# Replacements in a minibinder against phosphoenolpyruvate–glycerone phosphotransferase

The starting design was a 64-residue helical minibinder that laid its first and third helices against a mostly helical patch of a Bacillales phosphoenolpyruvate–glycerone phosphotransferase. All structures here were modelled, so every effect on binding is a prediction rather than a measurement.

Target sequence: MTQKVGIIIVSHSFQIGEGVKVLIDQVIEDVPISLACGTEDNDIGTSIEKIQGAIEQVASDSGAIIFYDLGSAKMNAEMAIELLESSSIRIAEEIPVVEGSYIAAVESNLGKSLEEIMSSLEKIKINM

Starting binder sequence: MSLEEFLLLVALGLQAAYDADDDEFVERIERAIEAIEDPRAKRIGRKLLRILRRNMPERRRARQ

Predicted complex (target, then binder):
């Protein structure tokens, strides 16, 4: 049994992360989705430790993709990946978090590989 | 403390230096990384520092 590519949503705001997940959950049920939103105290910002936990929630040999809202979230995601020494976690750089995570969830639900999904996301990056 | 806990503290320190735009603090953290005896941990610490340095120029442009 092959687990599907996981979706990780990193946002400075709990409300943004929750909103994106609710949108995806309306149409996709079998894709692993985790959130890392807000600081450890749930203020505006991101937490390296929350991102580590979110990676572990969806970790599999199939990999996962991190989507983020603002620039400092990228740095913290990179550090979390390095601390976990994860090899199958990609960051969707310069890709809109809502549109990107939705497309990735749809394609993951279809059983596409990490590399196939990343290839599709490059098309959005070019149009943005 | 464990090596994993120490490396997390290094990452959090780098995050704090990034937030404060504090080059002197980054240099102190770099010296702490280079003092790590375990080769695997030193490599991870160096990678964390590289991540910070890749991201620091973007931060400075956004503030100007």
């Amino acid at each position: 049994m092959t687990q599907k590519v996981g979706i990780i949503i990193v946002s400075h705001s709990f409300q943004i992360g929750e909103g994106v997940k609710v949108l995806i959950d309306q149409v996709i049920e079998d894709v692993p989705i985790s959130l890392a939103c807000g600081t450890e105290d749930n203020d505006i910002g991101t937490s390296i430790e929350k991102i580590q936990g979110a990676i572990e929630q969806v970790a599999s040999d199939s990999g996962a993709i991190i989507f983020y809202d603002l620039g400092s979230a990228k740095m913290n995601a990179e550090m979390a990946i390095e601390l976990l020494e994860s090899s199958s976690i990609r960051i969707a750089e310069e890709i809109p978090v809502v549109e990107g995570s939705y497309i990735a969830a749809v394609e993951s639900n279809l059983g596409k590989s990490l590399e196939e999904i990343m290839s599709s996301l490059e098309k959005i990056k070019i149009n943005m | 403390m464990s090596l994993e806990e120490f490396l997390l503290l290094v990452a959090l320190g780098l995050q704090a230096a990034y937030d404060a735009d504090d080059d002197e603090f980054v240099e102190r953290i770099e010296r702490a990384i280079e003092a790590i005896e375990d080769p695997r941990a030193k490599r991870i610490g160096r990678k964390l520092l590289r991540i910070l340095r890749r991201n620091m120029p973007e931060r400075r442009r956004a503030r100007q």

Binder residues L14, Y18, L48 and I51 covered a hydrophobic patch formed by target M75, M79 and L83. Along helix 3, binder R40, K47 and R54 formed salt bridges with target E85, E82 and E78, respectively. Binder Q15 hydrogen-bonded to target N76, and binder N55 to target E78.

Each mutant was made from the template, the best design up to that point. Residues below belong to the binder unless marked as the target's.

## L14F+R40K+N55Q

The binder was modified through L14F+R40K+N55Q, and its predicted affinity fell sharply. L14 had rested on target M79, R40 had paired with target E85, and N55 had met target M75 and E78. The mutant could not be placed reliably. Phenylalanine may have fitted the leucine's site poorly, but the replacements were not tested separately.

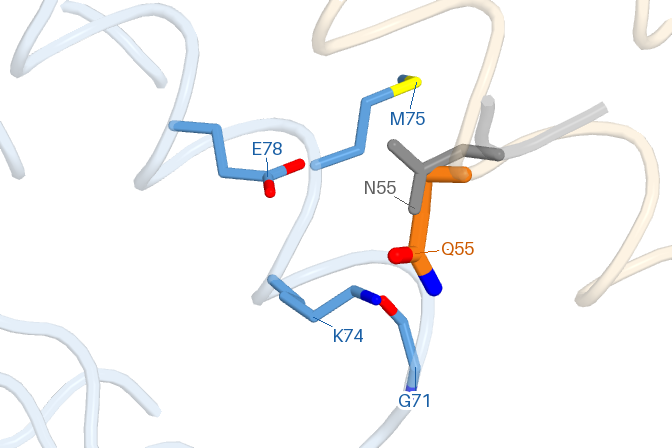
N55Q laid onto the template's pose, with the old side chain gray, the new one orange and target K74, M75 and E78 blue. Dashes in these pictures mark polar contacts in a single prediction; the description keeps to bonds found in a majority of the models.

## Q15S+F25L

After Q15S+F25L, the binder was predicted to hold the target more tightly than the template did. S15 kept the hydrogen bond to target N76, while A11 newly settled against target M79 and L12 against target I48. The shorter serine may have let helix 1 sit closer. Position 25, on helix 2, made no lasting target contact before or after, though an indirect contribution remained possible. Both replacements were carried forward.

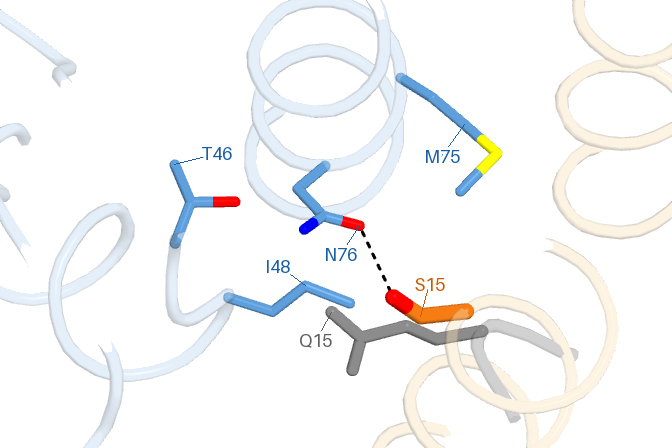
Q15S with target I48, M75 and N76.

## Y18I+N55W

In the Y18I+N55W mutant, predicted recognition of the target was much poorer. Y18 had lain against target S72 and M75, with N55 also touching that methionine. No dependable binding arrangement emerged. Isoleucine removed a broad aromatic surface and tryptophan added considerable bulk at a hydrogen-bonding site, so either could have been responsible.

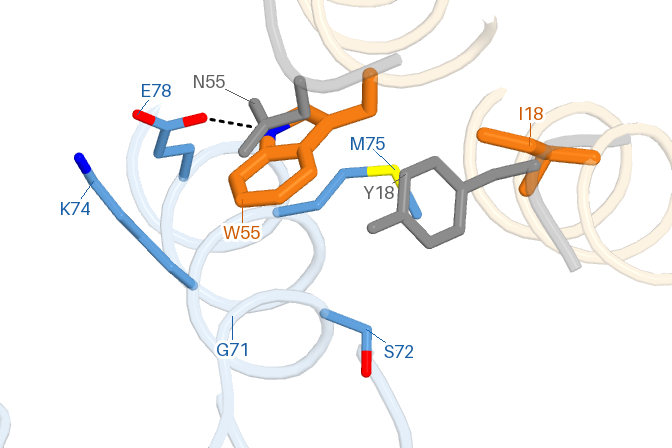
Y18I+N55W with target S72, M75 and E78.

## L7R+A11I+L48V

The thing to know about L7R+A11I+L48V is that it greatly weakened the modelled interaction. L7 had grazed target L83, A11 had sat against target M79, and L48 had covered target M79, E82 and L83. The mutant's position was uncertain. Plausible causes included a charge beside the hydrophobic patch, crowding at position 11 and lost reach at position 48.

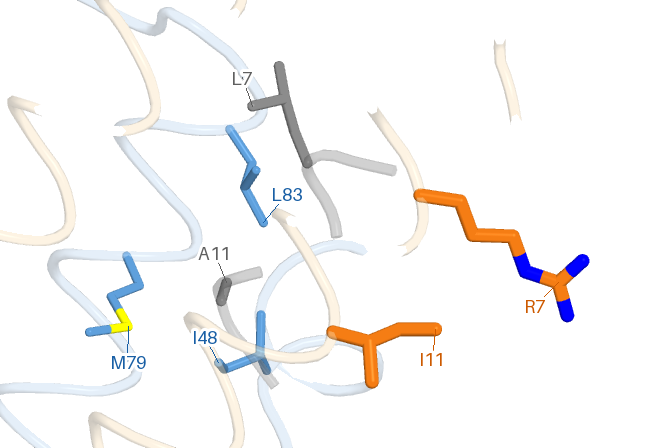
L7R+A11I laid onto the template's pose, with target I48, M79 and L83.

## Y18T+R54K

With the binder modified through Y18T+R54K, computed affinity dropped steeply. The replacements took away the ring lying on target S72 and M75 and the arginine paired with target E78, and no reliable complex resulted. Lysine preserved the positive charge, so charge at position 54 was evidently not enough in this combination.

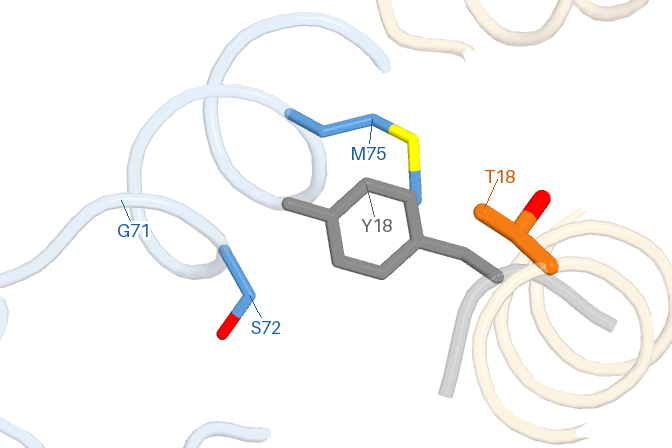
Y18T with target G71, S72 and M75.

## L14R+L48F

After L14R+L48F, the binder was expected to hold the target far more loosely than the template did. Both leucines had pressed on target M79, and the mutant found no convincing placement. Arginine is costly to bury, and a rigid phenyl ring may not have fitted the space left by leucine.

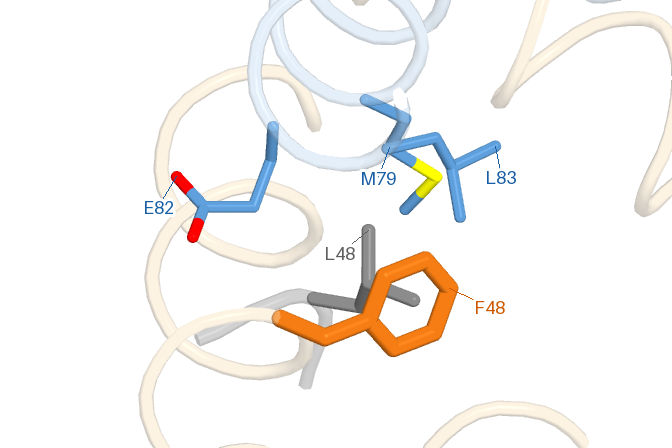
L48F laid onto the template's pose, with target M79, E82 and L83.

## Y18V+E58P

In the Y18V+E58P mutant, modelled recognition was far poorer. V18 still touched target M75 but no longer target S72. P58 gave up the salt bridge to target K74, which instead hydrogen-bonded to N55. The smaller surface at position 18 probably hurt, and proline may also have disturbed helix 3.

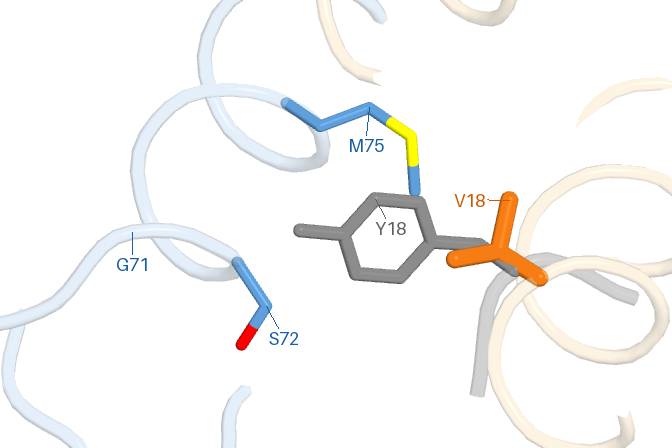
Y18V with target G71, S72 and M75.

## L12Q+R40H

The point about L12Q+R40H is that it strengthened the predicted interaction. H40 traded the salt bridge with target E85 for a hydrogen bond and close packing against the same residue. Q12 only brushed target I48 and E49, while L8 took over the packing on target I48. Glutamine may have suited this partly polar edge, but neither replacement could be credited alone. Both entered the template.

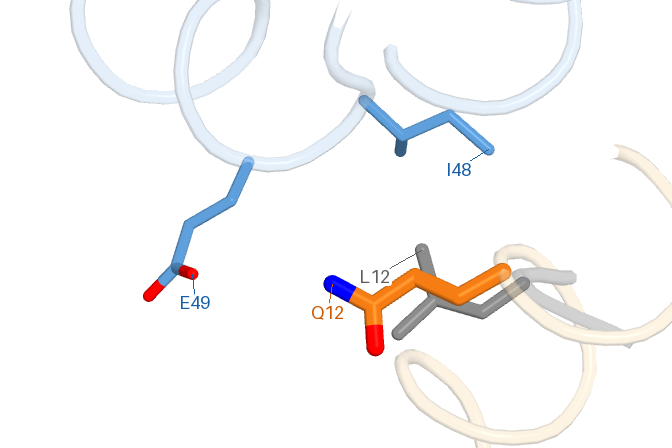
L12Q with target I48 and E49.

## L7W+D19S+I51L

The binder was altered through L7W+D19S+I51L, and its predicted affinity fell heavily. L7 and D19 had only skimmed target L83 and S72, respectively, whereas I51 had nestled among target E78, M79 and E82. No trustworthy arrangement was found. Different branching at the central position 51 may have spoiled the fit, as may tryptophan's bulk.

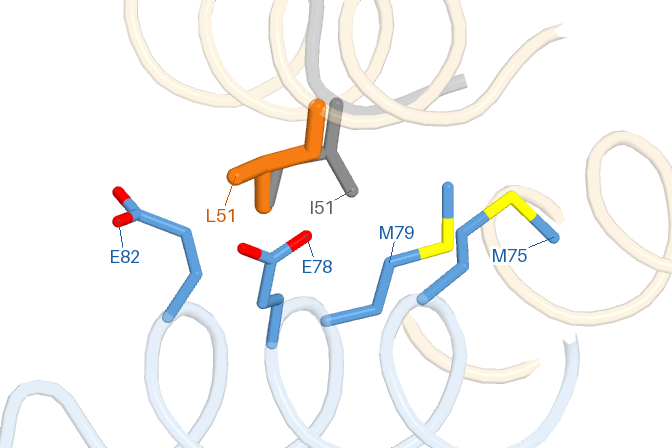
I51L with target M75, E78, M79 and E82.

## E37R+L52A+N55H

After E37R+L52A+N55H, the binder was predicted to hold on about as tightly as the template did. H55 kept the contacts with target M75 and E78 and added packing on target K74, but E58 lost its salt bridge to that lysine, perhaps an even trade. Loop position 37 still had no steady target contact, and A52 grazed target M75 and M79 as leucine had. The template was unchanged.

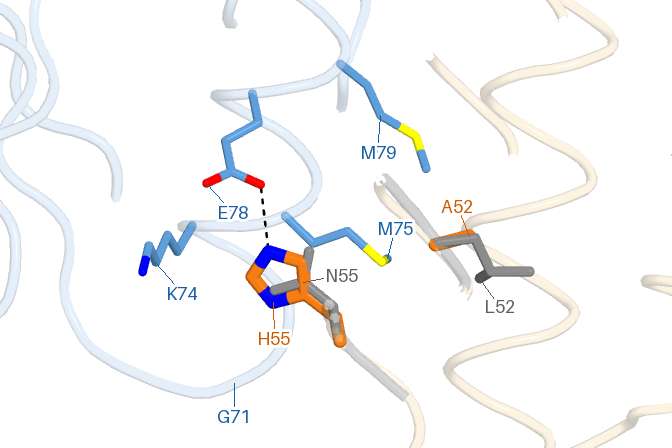
L52A+N55H with target K74, M75, E78 and M79.

## L7M+S15G+E58V

In the L7M+S15G+E58V mutant, computed recognition was much poorer. L7 had lightly touched target L83, S15 had hydrogen-bonded to target N76, and E58 had paired with target K74. The mutant could not be positioned with confidence. Glycine was a reasonable suspect, since it lacks serine's hydroxyl and tends to loosen helices.

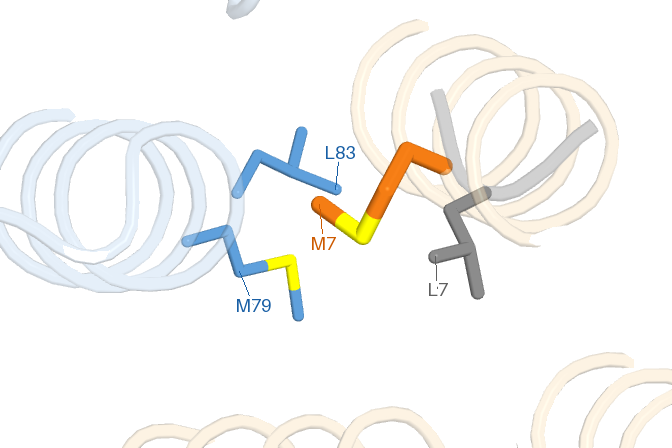
L7M laid onto the template's pose, with target M79 and L83.

## L8Q+R54F

What mattered about L8Q+R54F was that it severely weakened the predicted interaction. L8 had packed against target I48 and E49, whereas Q8 merely skimmed target E49, Q52 and L83. F54 lost the salt bridge to target E78 and only grazed target K74, whose pairing with E58 also disappeared. Losses on both helices probably contributed.

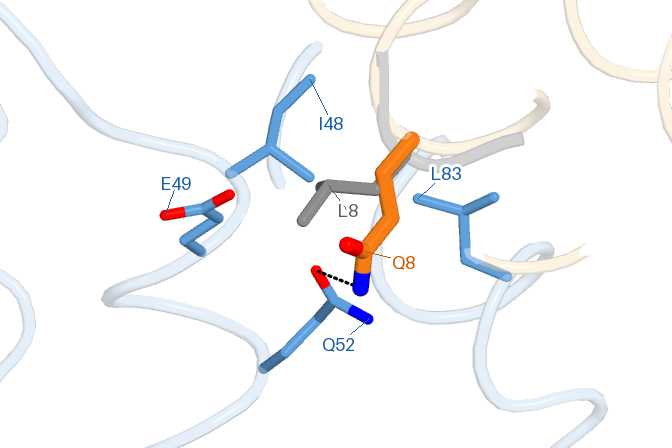
L8Q with target I48, E49, Q52 and L83.

## E27D+N55H

The binder was modified through E27D+N55H, and its computed affinity held roughly steady. H55 again lay against target K74 and M75 and hydrogen-bonded to target E78, while E58 again lost its salt bridge. Position 27, on helix 2, stayed out of the interface. The mutant was not carried forward.

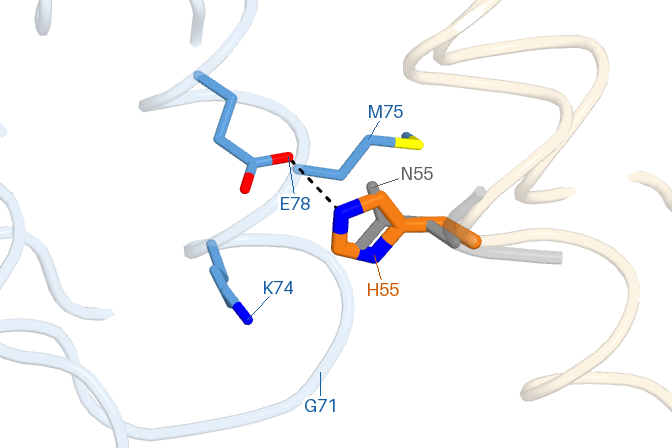
N55H with target K74, M75 and E78.

## L8V+L48P

After L8V+L48P, the binder was predicted to grip the target far more loosely than the template did. L8 had covered target I48 and E49, and L48 had covered target M79, E82 and L83. No credible complex emerged. Proline likely disrupted the middle of helix 3, and valine may have been too short at position 8.

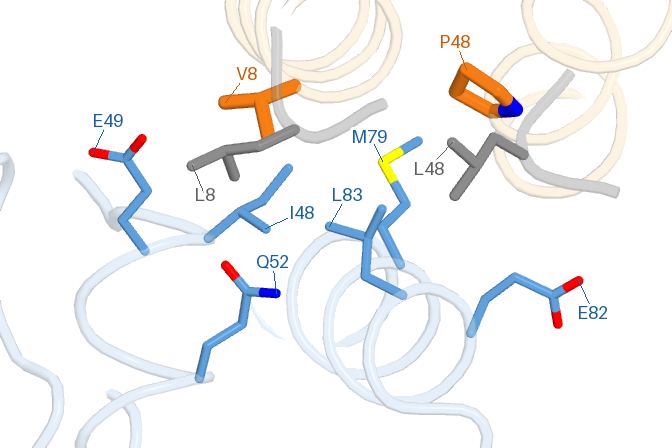
L8V+L48P with target I48, E49, M79, E82 and L83.

## E4A+N55H+P57D

In the E4A+N55H+P57D mutant, predicted recognition was better. H55 added packing on target K74 and kept its contacts with target M75 and E78. The salt bridges from K47 to target E82 and from E58 to target K74 were lost, as was the packing of L48 on target E82. Positions 4 and 57 had no steady target contact before or after.

The contacts did not explain the gain. Since earlier N55H mutants had been neutral, E4A or P57D may have helped indirectly, perhaps by steadying a helix. All three replacements entered the template.

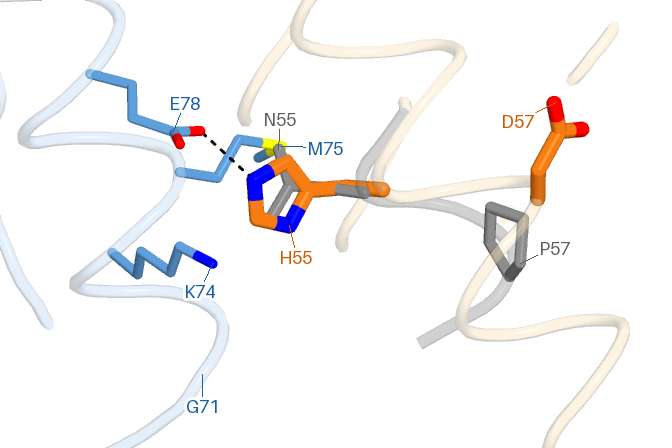
N55H+P57D with target K74, M75 and E78.

## Y18Q+K47Q

The thing to know about Y18Q+K47Q is that it greatly weakened the modelled interaction. Y18 had rested on target M75 and K47 on target E82, and the mutant had no reliable placement. K47 had already lost its salt bridge, which made removal of the tyrosine ring the likelier, though unproven, cause.

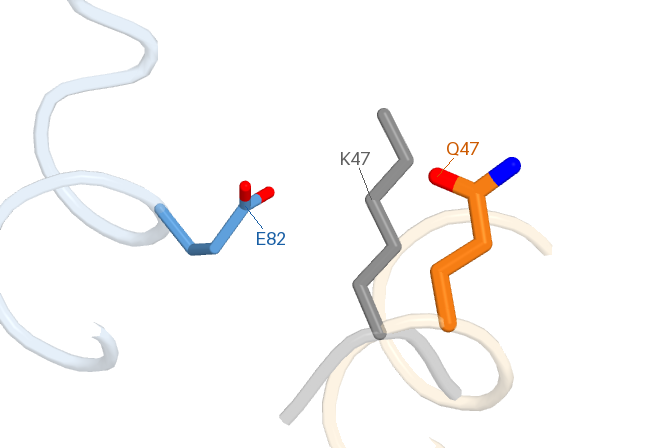
K47Q laid onto the template's pose, with target E82.

## The final design

The best design was the E4A+N55H+P57D mutant, which carried E4A+L12Q+Q15S+F25L+R40H+N55H+P57D relative to the start. Its predicted binding was far better than the starting design's, and its interface was modelled with confidence.

Final binder sequence: MSLAEFLLLVAQGLSAAYDADDDELVERIERAIEAIEDPHAKRIGRKLLRILRRHMDERRRARQ

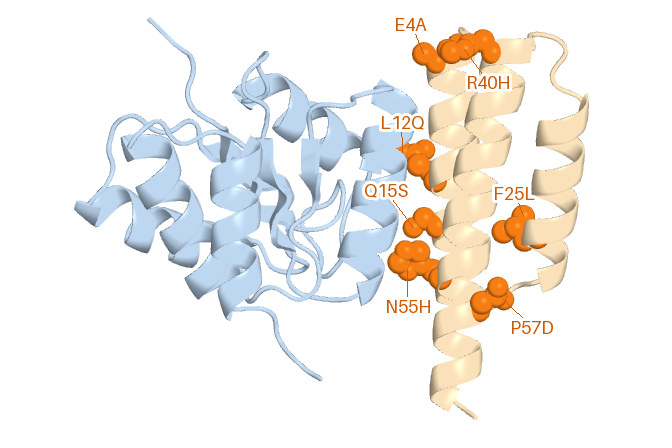
The whole final complex, with the target pale blue, the binder pale orange and side chains that differ from the start as orange spheres.

## What this target wants from a binder

Every mutant combined replacements, so preferences at single positions remain inferences. The predictions favored a closely fitted hydrophobic centre: small A11 and aliphatic L14, L48 and I51 around target M79, aromatic Y18 on target M75, and L8 on target I48.

Around that centre, they favored compact hydrogen-bonding side chains, with S15 at target N76 and H40 at target E85. Target E78 was served by positively charged R54 and by histidine or asparagine at position 55, while K47 lay against target E82. The salt bridges from positions 40, 47 and 58 appeared dispensable.

The predictions disfavored every combination that replaced Y18 with a smaller, nonaromatic residue, substituted L8, L14, L48, I51 or R54, or put proline or glycine into an interface helix. They favored keeping the shape of the hydrophobic centre and adjusting the residues around it.